Target, cell division protein ZapA from Erythrobacteraceae: MSEVKLLIGGREYMVACAEGEEAHVARLGETVDAKLQQLGSNLTARDAQNLLFAALLLADELHEQRGGASVDREEEVKRLRAALQDAEVDAAAARAEIETARRELDELRAKPGAGSPAPDLFRDPGLAPALERFADLLENCAEKLESKAAAH

Starting minibinder: MDEEEEEEELKELIEIIELLAQFLAVYAIFKEIIAWLQEVIEEAEKEGGEEGKEEEKEQLKQMKKLLRILERVEDNLSEREKKALKKILKKKK

The two are predicted to dock like this:
């Protein structure tokens, strides 16, 4: 069992692979990273969307290498696009939670912006509960990934 | 038959990528919160020292402790995400 370090979207991932697959996995990681750079030069809060699109482009490239050209790339792209849209629809509730968290952050940052001193913010009884809610949201996202990892 | 299995594997991969997308989006927000609190605490330290109020010093101390806890939570969850993704990619091979 070998490990390969991938650099994708500015983050490092250590991926275990079978011996003999190290070069293939490394090439896939480089291809995904290159496709992400083609899609956008500034990887910020949208890094995950760029990873999804890069994965779709990579799947299309692997299909081309396997010689499936005659059955038709057009049909495969349609299926990949539909699967992506289905996944995004299924995740709509989670995306709404993320948008709500962003609004809550904006509201918290606006409270002291009227020239209020920083100590007034520290006395806000809503500050600690809001921070706990943000931490819980992030933990829930990590737990979803951990549950997926354990399922198989 | 093989195409149906390949479609199911692709759908699962897309689901995993969507879960990663959710984590990274929330993680970016969490980092903004930490940076904002660091700025607020630094400004409070500059002003609070001149007033000398004991209660304000205690509140600032507690906020610094909270910030350290949030920073540890950030590091822990980032490492958990990396470990989970490594397991997921390993099982797909």
């Amino acid at each position: 069992m070998s490990e390969v370090k991938l650099l994708i979207g500015g983050r490092e991932y250590m991926v275990a692979c079978a011996e003999g697959e190290e070069a293939h996995v490394a090439r896939l990681g480089e291809t995904v990273d290159a496709k992400l750079q083609q899609l956008g030069s500034n990887l910020t809060a949208r890094d995950a969307q760029n990873l999804l699109f890069a994965a779709l482009l990579l799947a299309d490239e692997l299909h081309e290498q396997r010689g499936g050209a005659s059955v038709d790339r057009e049909e495969e792209v349609k299926r990949l696009r539909a699967a992506l849209q289905d996944a995004e629809v299924d995740a709509a509730a989670a995306r709404a939670e993320i948008e709500t968290a962003r609004r809550e952050l904006d509201e918290l940052r606006a409270k002291p912006g009227a020239g209020s001193p920083a100590p007034d913010l520290f006395r806000d009884p809503g500050l600690a509960p809001a921070l706990e809610r943000f931490a819980d949201l992030l933990e829930n996202c990590a737990e979803k990934l951990e549950s997926k990892a354990a399922a198989h | 038959m093989d195409e149906e299995e390949e479609e199911e594997e692709l759908k699962e991969l897309i689901e995993i990528i969507e879960l990663l997308a959710q984590f990274l989006a929330v993680y970016a927000i969490f980092k903004e919160i930490i940076a904002w609190l660091q700025e607020v605490i630094e400004e409070a330290e500059k002003e609070g020292g001149e007033e000398g109020k004991e209660e304000e010093k205690e509140q600032l101390k507690q906020m610094k402790k909270l910030l350290r806890i949030l920073e540890r939570v950030e590091d822990n969850l980032s490492e958990r995400e990396k470990k989970a993704l490594k397991k997921i990619l390993k099982k797909k091979k």

The site is mostly helical. The binder's first helix runs past target residues that include Leu51, Leu84, Ile98, Leu105 and Leu121, and both of its helices meet the largely hydrophobic stretch from target Leu131 to Ala149. Target arginines, lysines and glutamates border this surface.

All structures and binding outcomes here come from computation, not measurement. Substitutions are always in the binder, and each trial is compared with the reference, the best design up to that point.

## Trial 1

Glu7→Ala, Leu10→Phe, Leu20→Val and Val26→Ala are together computed to be favorable, and the variant becomes the reference. Binder Val20 rests against target Leu145, which the leucine only grazed. Ala26 keeps target Leu137 and Leu138 but releases Ile98 and Cys141, Phe10 keeps only target Leu80, and Ala7 gives up a salt bridge to target Arg79. Since contacts are mostly shed, they do not readily explain the gain.

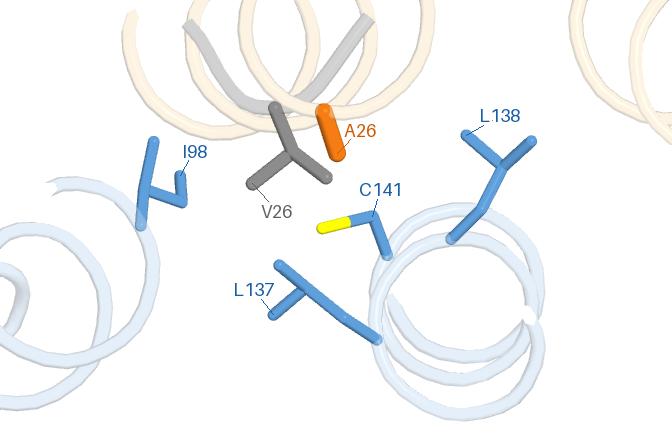
Val26→Ala beside target Ile98, Leu137, Leu138 and Cys141, with the old side chain gray, the new one orange and target residues blue. Here and below, any dashes link polar atoms that lie close in one sampled model; the discussion ignores those that don't recur across predictions.

## Trial 2

With Phe10→Lys, Ile17→Gly, Gln22→Asn and Ile33→Phe, the design underperforms in silico. Binder Lys10 trades packing on target Leu80 for salt bridges to Asp60 and Glu76. Gly17 loses target Leu51, while Asn22 retains Ile98. Phe33 reaches additional target leucines, 127 and 131, but binder Leu37 loses Leu131. Lost packing and a helix-loosening glycine may outweigh the new contacts.

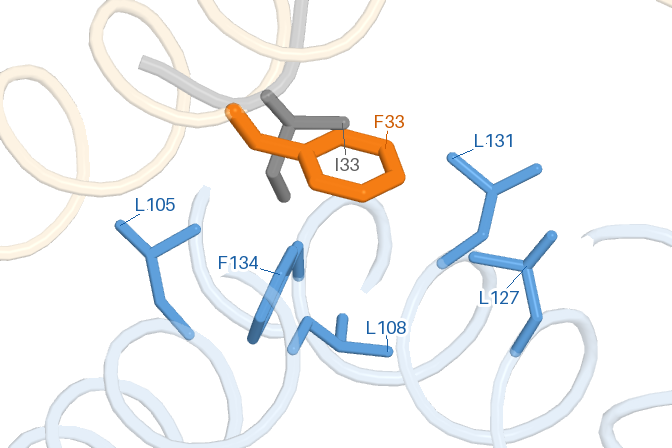
Ile33→Phe among target Leu105, Leu127, Leu131 and Phe134.

## Trial 3

Phe23→Ile, Phe30→Met, Glu55→Gln and Met63→Ile are predicted to be strongly deleterious, leaving no reliable model of the complex. In the reference, binder Phe23 covers target Leu138, Cys141 and Ala142, and Phe30 covers Phe134, Ala135 and Leu138. Removing both rings plausibly hollows out this patch, though Glu55's salt bridge to target Arg123 and Met63's packing on Phe122 are also at stake.

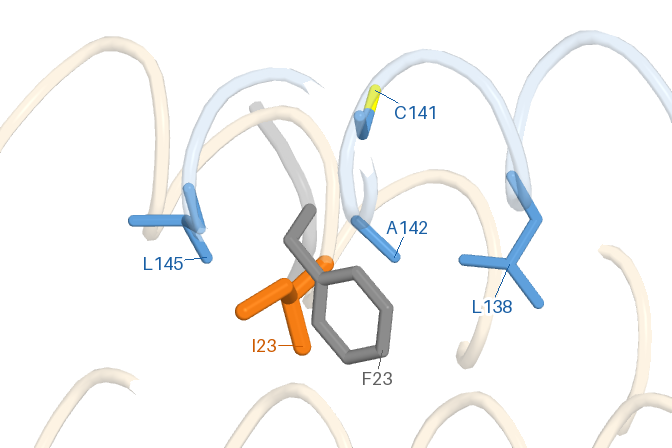
Phe23→Ile laid onto the reference pose, near target Leu138, Cys141, Ala142 and Leu145.

## Trial 4

The pair Glu32→His and Lys93→Glu is computed to be highly unfavorable, and the binder's placement becomes uncertain. Binder Glu32 normally bridges target Arg102 and Arg109, whereas Lys93 has no stable partner. Histidine lacks the negative charge that suits two arginines, making it the likelier cause, although it is not tested alone.

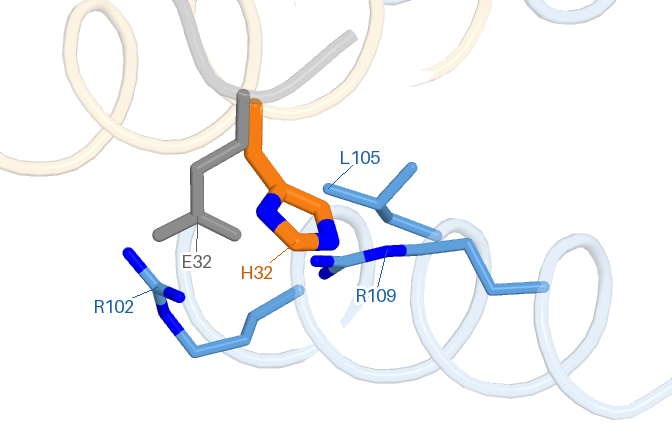
Glu32→His superimposed on the reference pose, with target Arg102, Leu105 and Arg109.

## Trial 5

A variant carrying Phe23→Trp, Ile41→Glu, Glu47→Ser and Leu89→His underperforms badly in silico, with no dependable binding mode. Tryptophan may be too bulky for binder Phe23's place against target Cys141 and Ala142. The set also puts a charge at binder position 41, near target Phe122, and replaces the leucine that meets target Val15. Binder Glu47 only skims target Pro117.

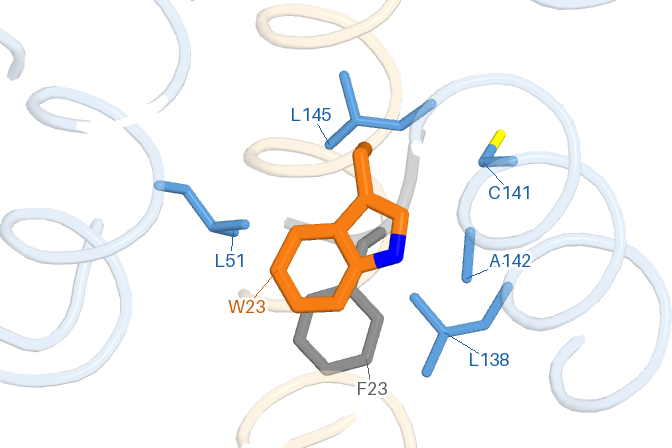
Phe23→Trp with target Leu138, Cys141, Ala142 and Leu145.

## Trial 6

Ile16→Lys, Phe23→Asn, Ala25→Phe and Ile33→Thr prove very unfavorable in the computation, which cannot place the binder with confidence. Judging from the reference, binder Lys16 would face the like charge of target Lys148, and Phe25 could crowd target Ile98. Asn23 and Thr33 would bring smaller, polar groups to hydrophobic patches around target Leu138 and Phe134. Any of these could contribute.

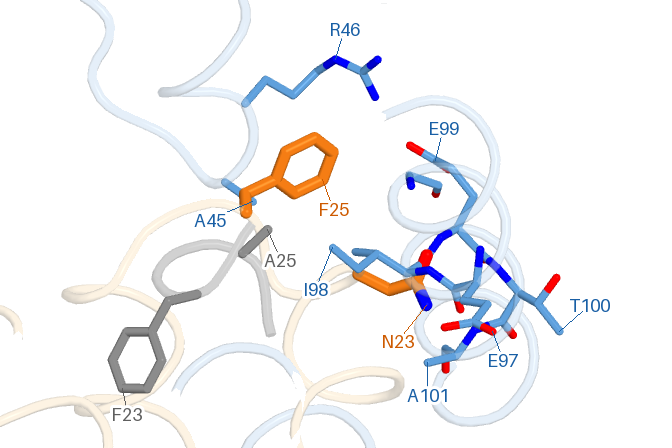
Phe23→Asn and Ala25→Phe laid onto the reference pose, with target residues including Arg95, Ile98 and Ala101.

## Trial 7

Combining Glu3→Gly with Ile33→Pro is predicted to be severely deleterious, and no trustworthy complex emerges. Binder Glu3 pairs with target Arg79 in the reference, and Ile33 sits against target Leu105 and Phe134. Proline cannot donate a backbone hydrogen bond, so it probably distorts the first helix within the interface, while glycine removes the salt bridge.

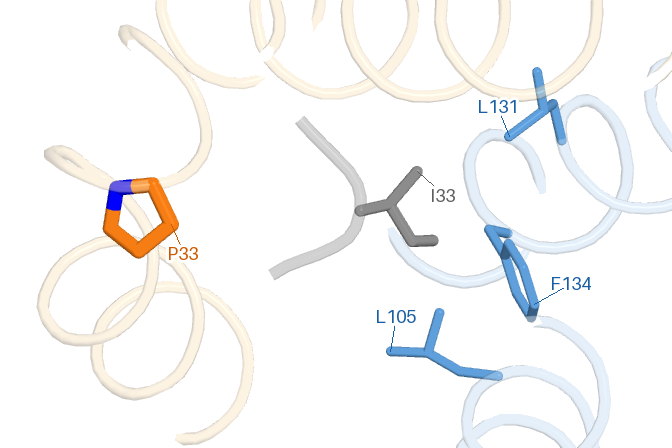
Ile33→Pro superimposed on the reference pose, beside target Leu105, Leu131 and Phe134.

## Trial 8

Ile16→Leu, Phe23→Leu, Ala26→Val and Leu70→Glu underperform by a wide margin in silico, and the bound arrangement is unresolved. Binder position 16 stays hydrophobic beside target Lys148, and Val26 restores the starting residue, but Glu70 brings a charge near target Leu131. Every replacement of binder Phe23 so far accompanies a loss of confident docking. Its size and flat shape may matter, though other substitutions are always present.

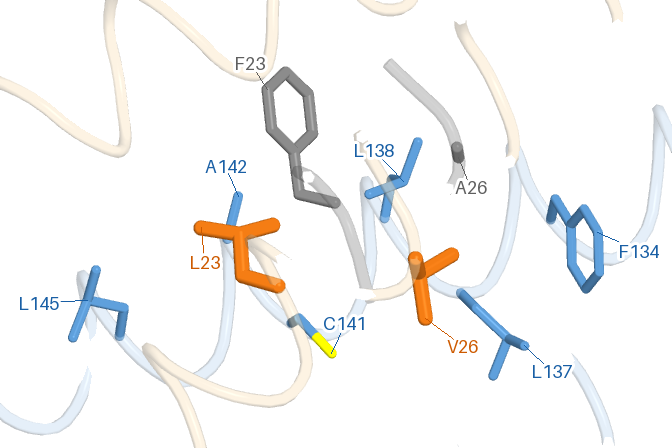
Phe23→Leu and Ala26→Val against target Phe134, Leu137, Leu138, Cys141 and Leu145.

## Trial 9

The set Glu15→Ser, Leu66→Phe, Glu81→Asp and Leu89→Ile is computed to be unfavorable. Binder Ser15 replaces a salt bridge to target Lys148 with a hydrogen bond, although binder Glu12 takes up the pairing. The shorter Asp81 loses its bridge to target Arg11 and most of its contact with Leu145, and Ile89 leaves target Val15. Phe66 adds target Ala128, apparently too little to compensate.

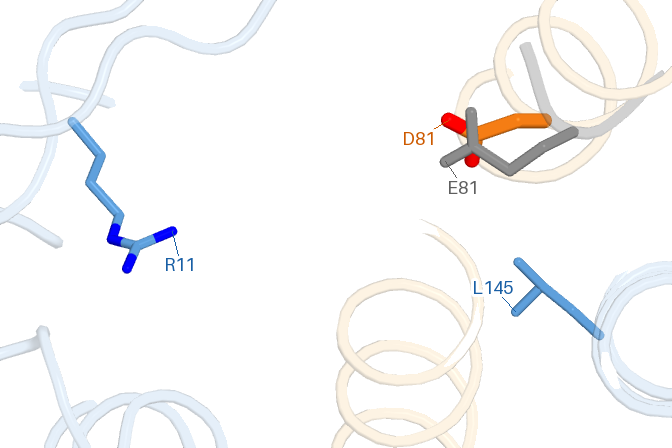
Glu81→Asp near target Arg11 and Leu145.

## Trial 10

Ile17→Val together with Lys87→Met is predicted to be deleterious. One carbon shorter, binder Val17 no longer reaches target Leu51, and Met87 only brushes target Ala149, where the lysine rested. Binder Glu81 also loses its salt bridge to target Arg11. Thinner packing in both helices may account for the result.

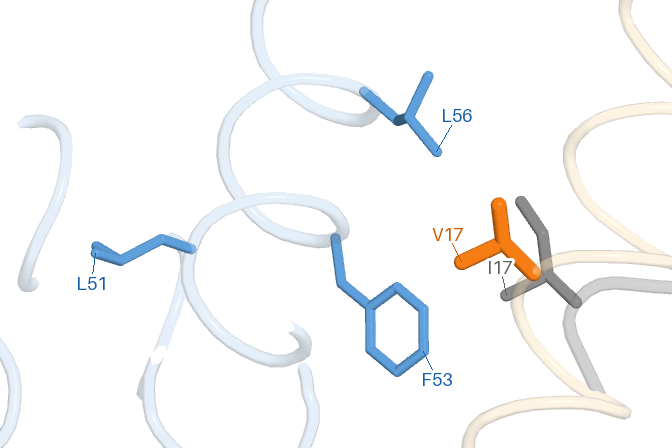
Ile17→Val with target Leu51, Phe53 and Leu56.

## Trial 11

For Glu6→Ser, Phe30→Tyr, Glu56→Arg and Arg80→Glu, the computed effect is strongly unfavorable, with no credible docked structure. Binder Arg80 pairs with target Glu139 and Glu146 in the reference, so reversing its charge should turn attraction into repulsion. Tyr30 would add a hydroxyl to the nonpolar patch at target Phe134 and Ala135. These seem likelier causes than the changes near target Glu76 and Pro119.

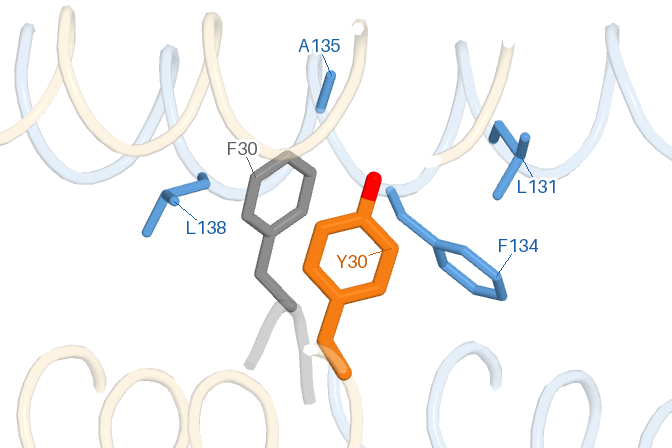
Phe30→Tyr laid onto the reference pose, among target Leu131, Phe134, Ala135 and Leu138.

## Trial 12

With Lys11→Leu and Met63→Gln, the design greatly outperforms the reference in silico and replaces it. Binder Leu11 settles on target Leu84, where the lysine only grazed Ala83, and Gln63 keeps target Phe122 while adding Ala118. The binder shifts, moving its Ile14 from target Leu84 to Leu51 and Ala55. Leucine plausibly suits this hydrophobic spot better than lysine, but the two substitutions cannot be credited separately.

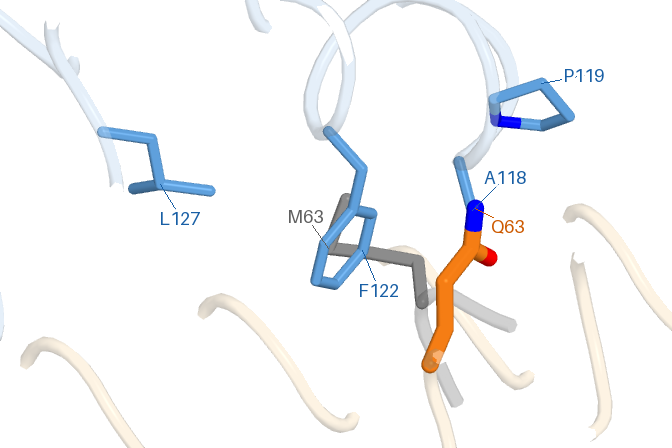
Met63→Gln beside target Ala118, Pro119, Phe122 and Leu127.

## Trial 13

Leu37→Met and Leu77→Asn are predicted to be beneficial, and both are carried forward. Neither changes partners: binder Met37 still meets target Leu121, Phe122 and Leu131, and Asn77 still meets Leu138 and Glu139. The pose moves, bringing binder Val40 onto target Phe122 and Arg80 onto Ala142, while binder residues 17, 20 and 21 lose contacts. Flexible methionine and a polar group near the target glutamate may ease the fit, but the contacts leave the cause open.

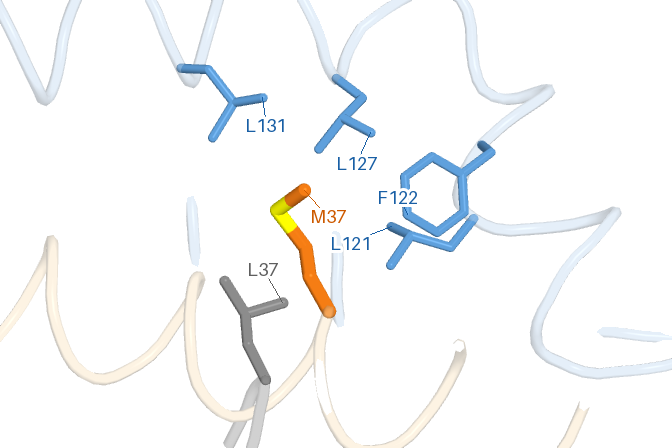
Leu37→Met among target Leu121, Phe122, Leu127 and Leu131.

## Trial 14

Pairing Ile33→Phe with Ile41→Ala is computed to be markedly unfavorable. Binder Phe33 adds target Leu127 to the isoleucine's partners, Leu105, Leu131 and Phe134. However, binder Glu32 loses target Leu105 and Met37 loses Leu131, suggesting that the ring displaces its neighbors. Ala41 also forfeits contact with target Phe122.

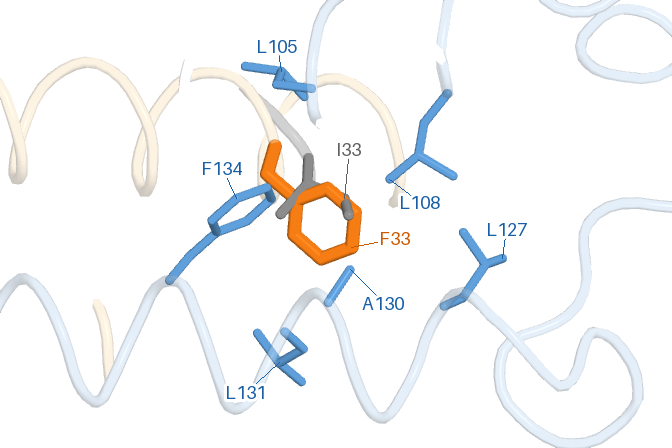
Ile33→Phe with target Leu105, Leu127, Leu131 and Phe134.

## Trial 15

Ile16→Ser plus Ile33→Phe underperforms sharply in silico. Binder position 16 has little contact with the target either way. Phe33 again gains target Leu127, while binder Glu32 and Met37 suffer the same losses as before. The pose shifts, and binder Asn77 leaves target Glu139. The recurring losses point toward the phenylalanine, though serine could also weaken the helix.

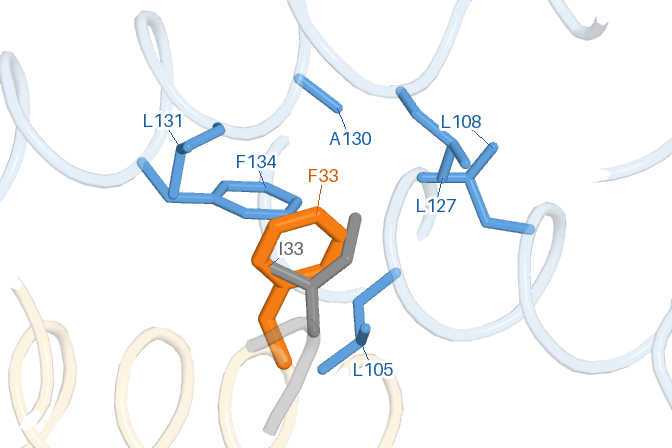
Ile33→Phe near target Leu105, Leu108, Leu127, Ala130, Leu131 and Phe134.

## Trial 16

The prediction for Ile33→Phe with Trp36→Tyr is deleterious. Binder Phe33 gains no partners here, and the smaller Tyr36 keeps target Leu108 and Arg109 but loses Leu105 and Leu121. Binder Met37 parts from target Phe122 and Leu131. Phe33 is never tested alone, yet all its variants fall behind and lose the contact between binder position 37 and target Leu131, consistent with crowding.

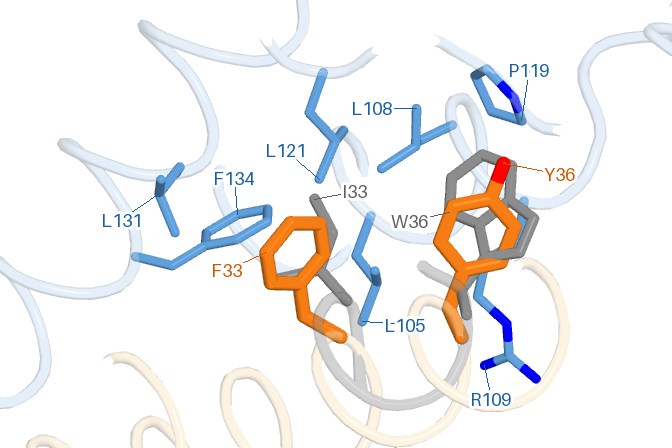
Ile33→Phe and Trp36→Tyr with target Leu105, Leu108, Arg109, Leu121 and Phe134.

## The resulting design

The best design overall comes from trial 13: MDEEEEAEEFLELIEIIELVAQFLAAYAIFKEIIAWMQEVIEEAEKEGGEEGKEEEKEQLKQQKKLLRILERVEDNNSEREKKALKKILKKKK

It carries Glu7→Ala, Leu10→Phe, Lys11→Leu, Leu20→Val, Val26→Ala, Leu37→Met, Met63→Gln and Leu77→Asn. It far outperforms the start in silico, and its interface is predicted with confidence.

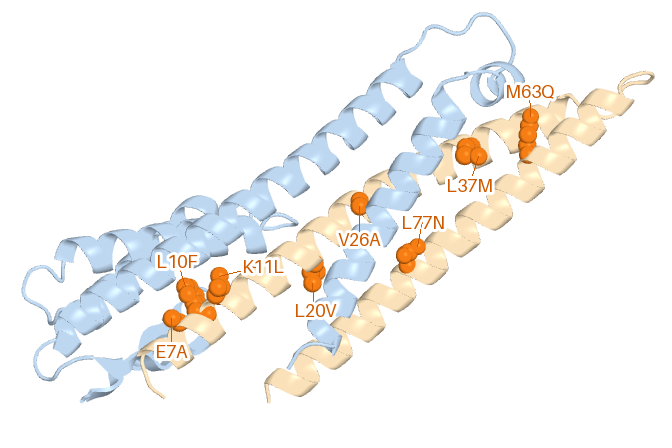
The final complex, with the target pale blue, the binder pale orange and side chains that differ from the start as orange spheres.

## What the target wants

The predictions favor a continuous hydrophobic face on the binder's first helix, though the role of each position is inferred from grouped substitutions. Binder Phe23 and Phe30 cover the target from Phe134 to Ala142, with a small residue at 26 between them. Binder Ile33, Trp36, Met37, Val40 and Ile41 fit the target cluster of Leu105, Leu121, Phe122 and Leu131. Nearer the start of the helix, binder Leu11 and Ile14 supply aliphatic packing for target Leu84 and Leu51.

At the edges, the models favor complementary charge: binder Glu32 for target Arg102 and Arg109, and binder Arg80 for target Glu146. Polar glutamine and asparagine are accommodated at binder positions 63 and 77.

The predictions argue against replacing binder Phe23 or Phe30, putting a ring, proline or polar residue at 33, shrinking 17, 36 or 41, and removing or reversing the charges at 32 and 80.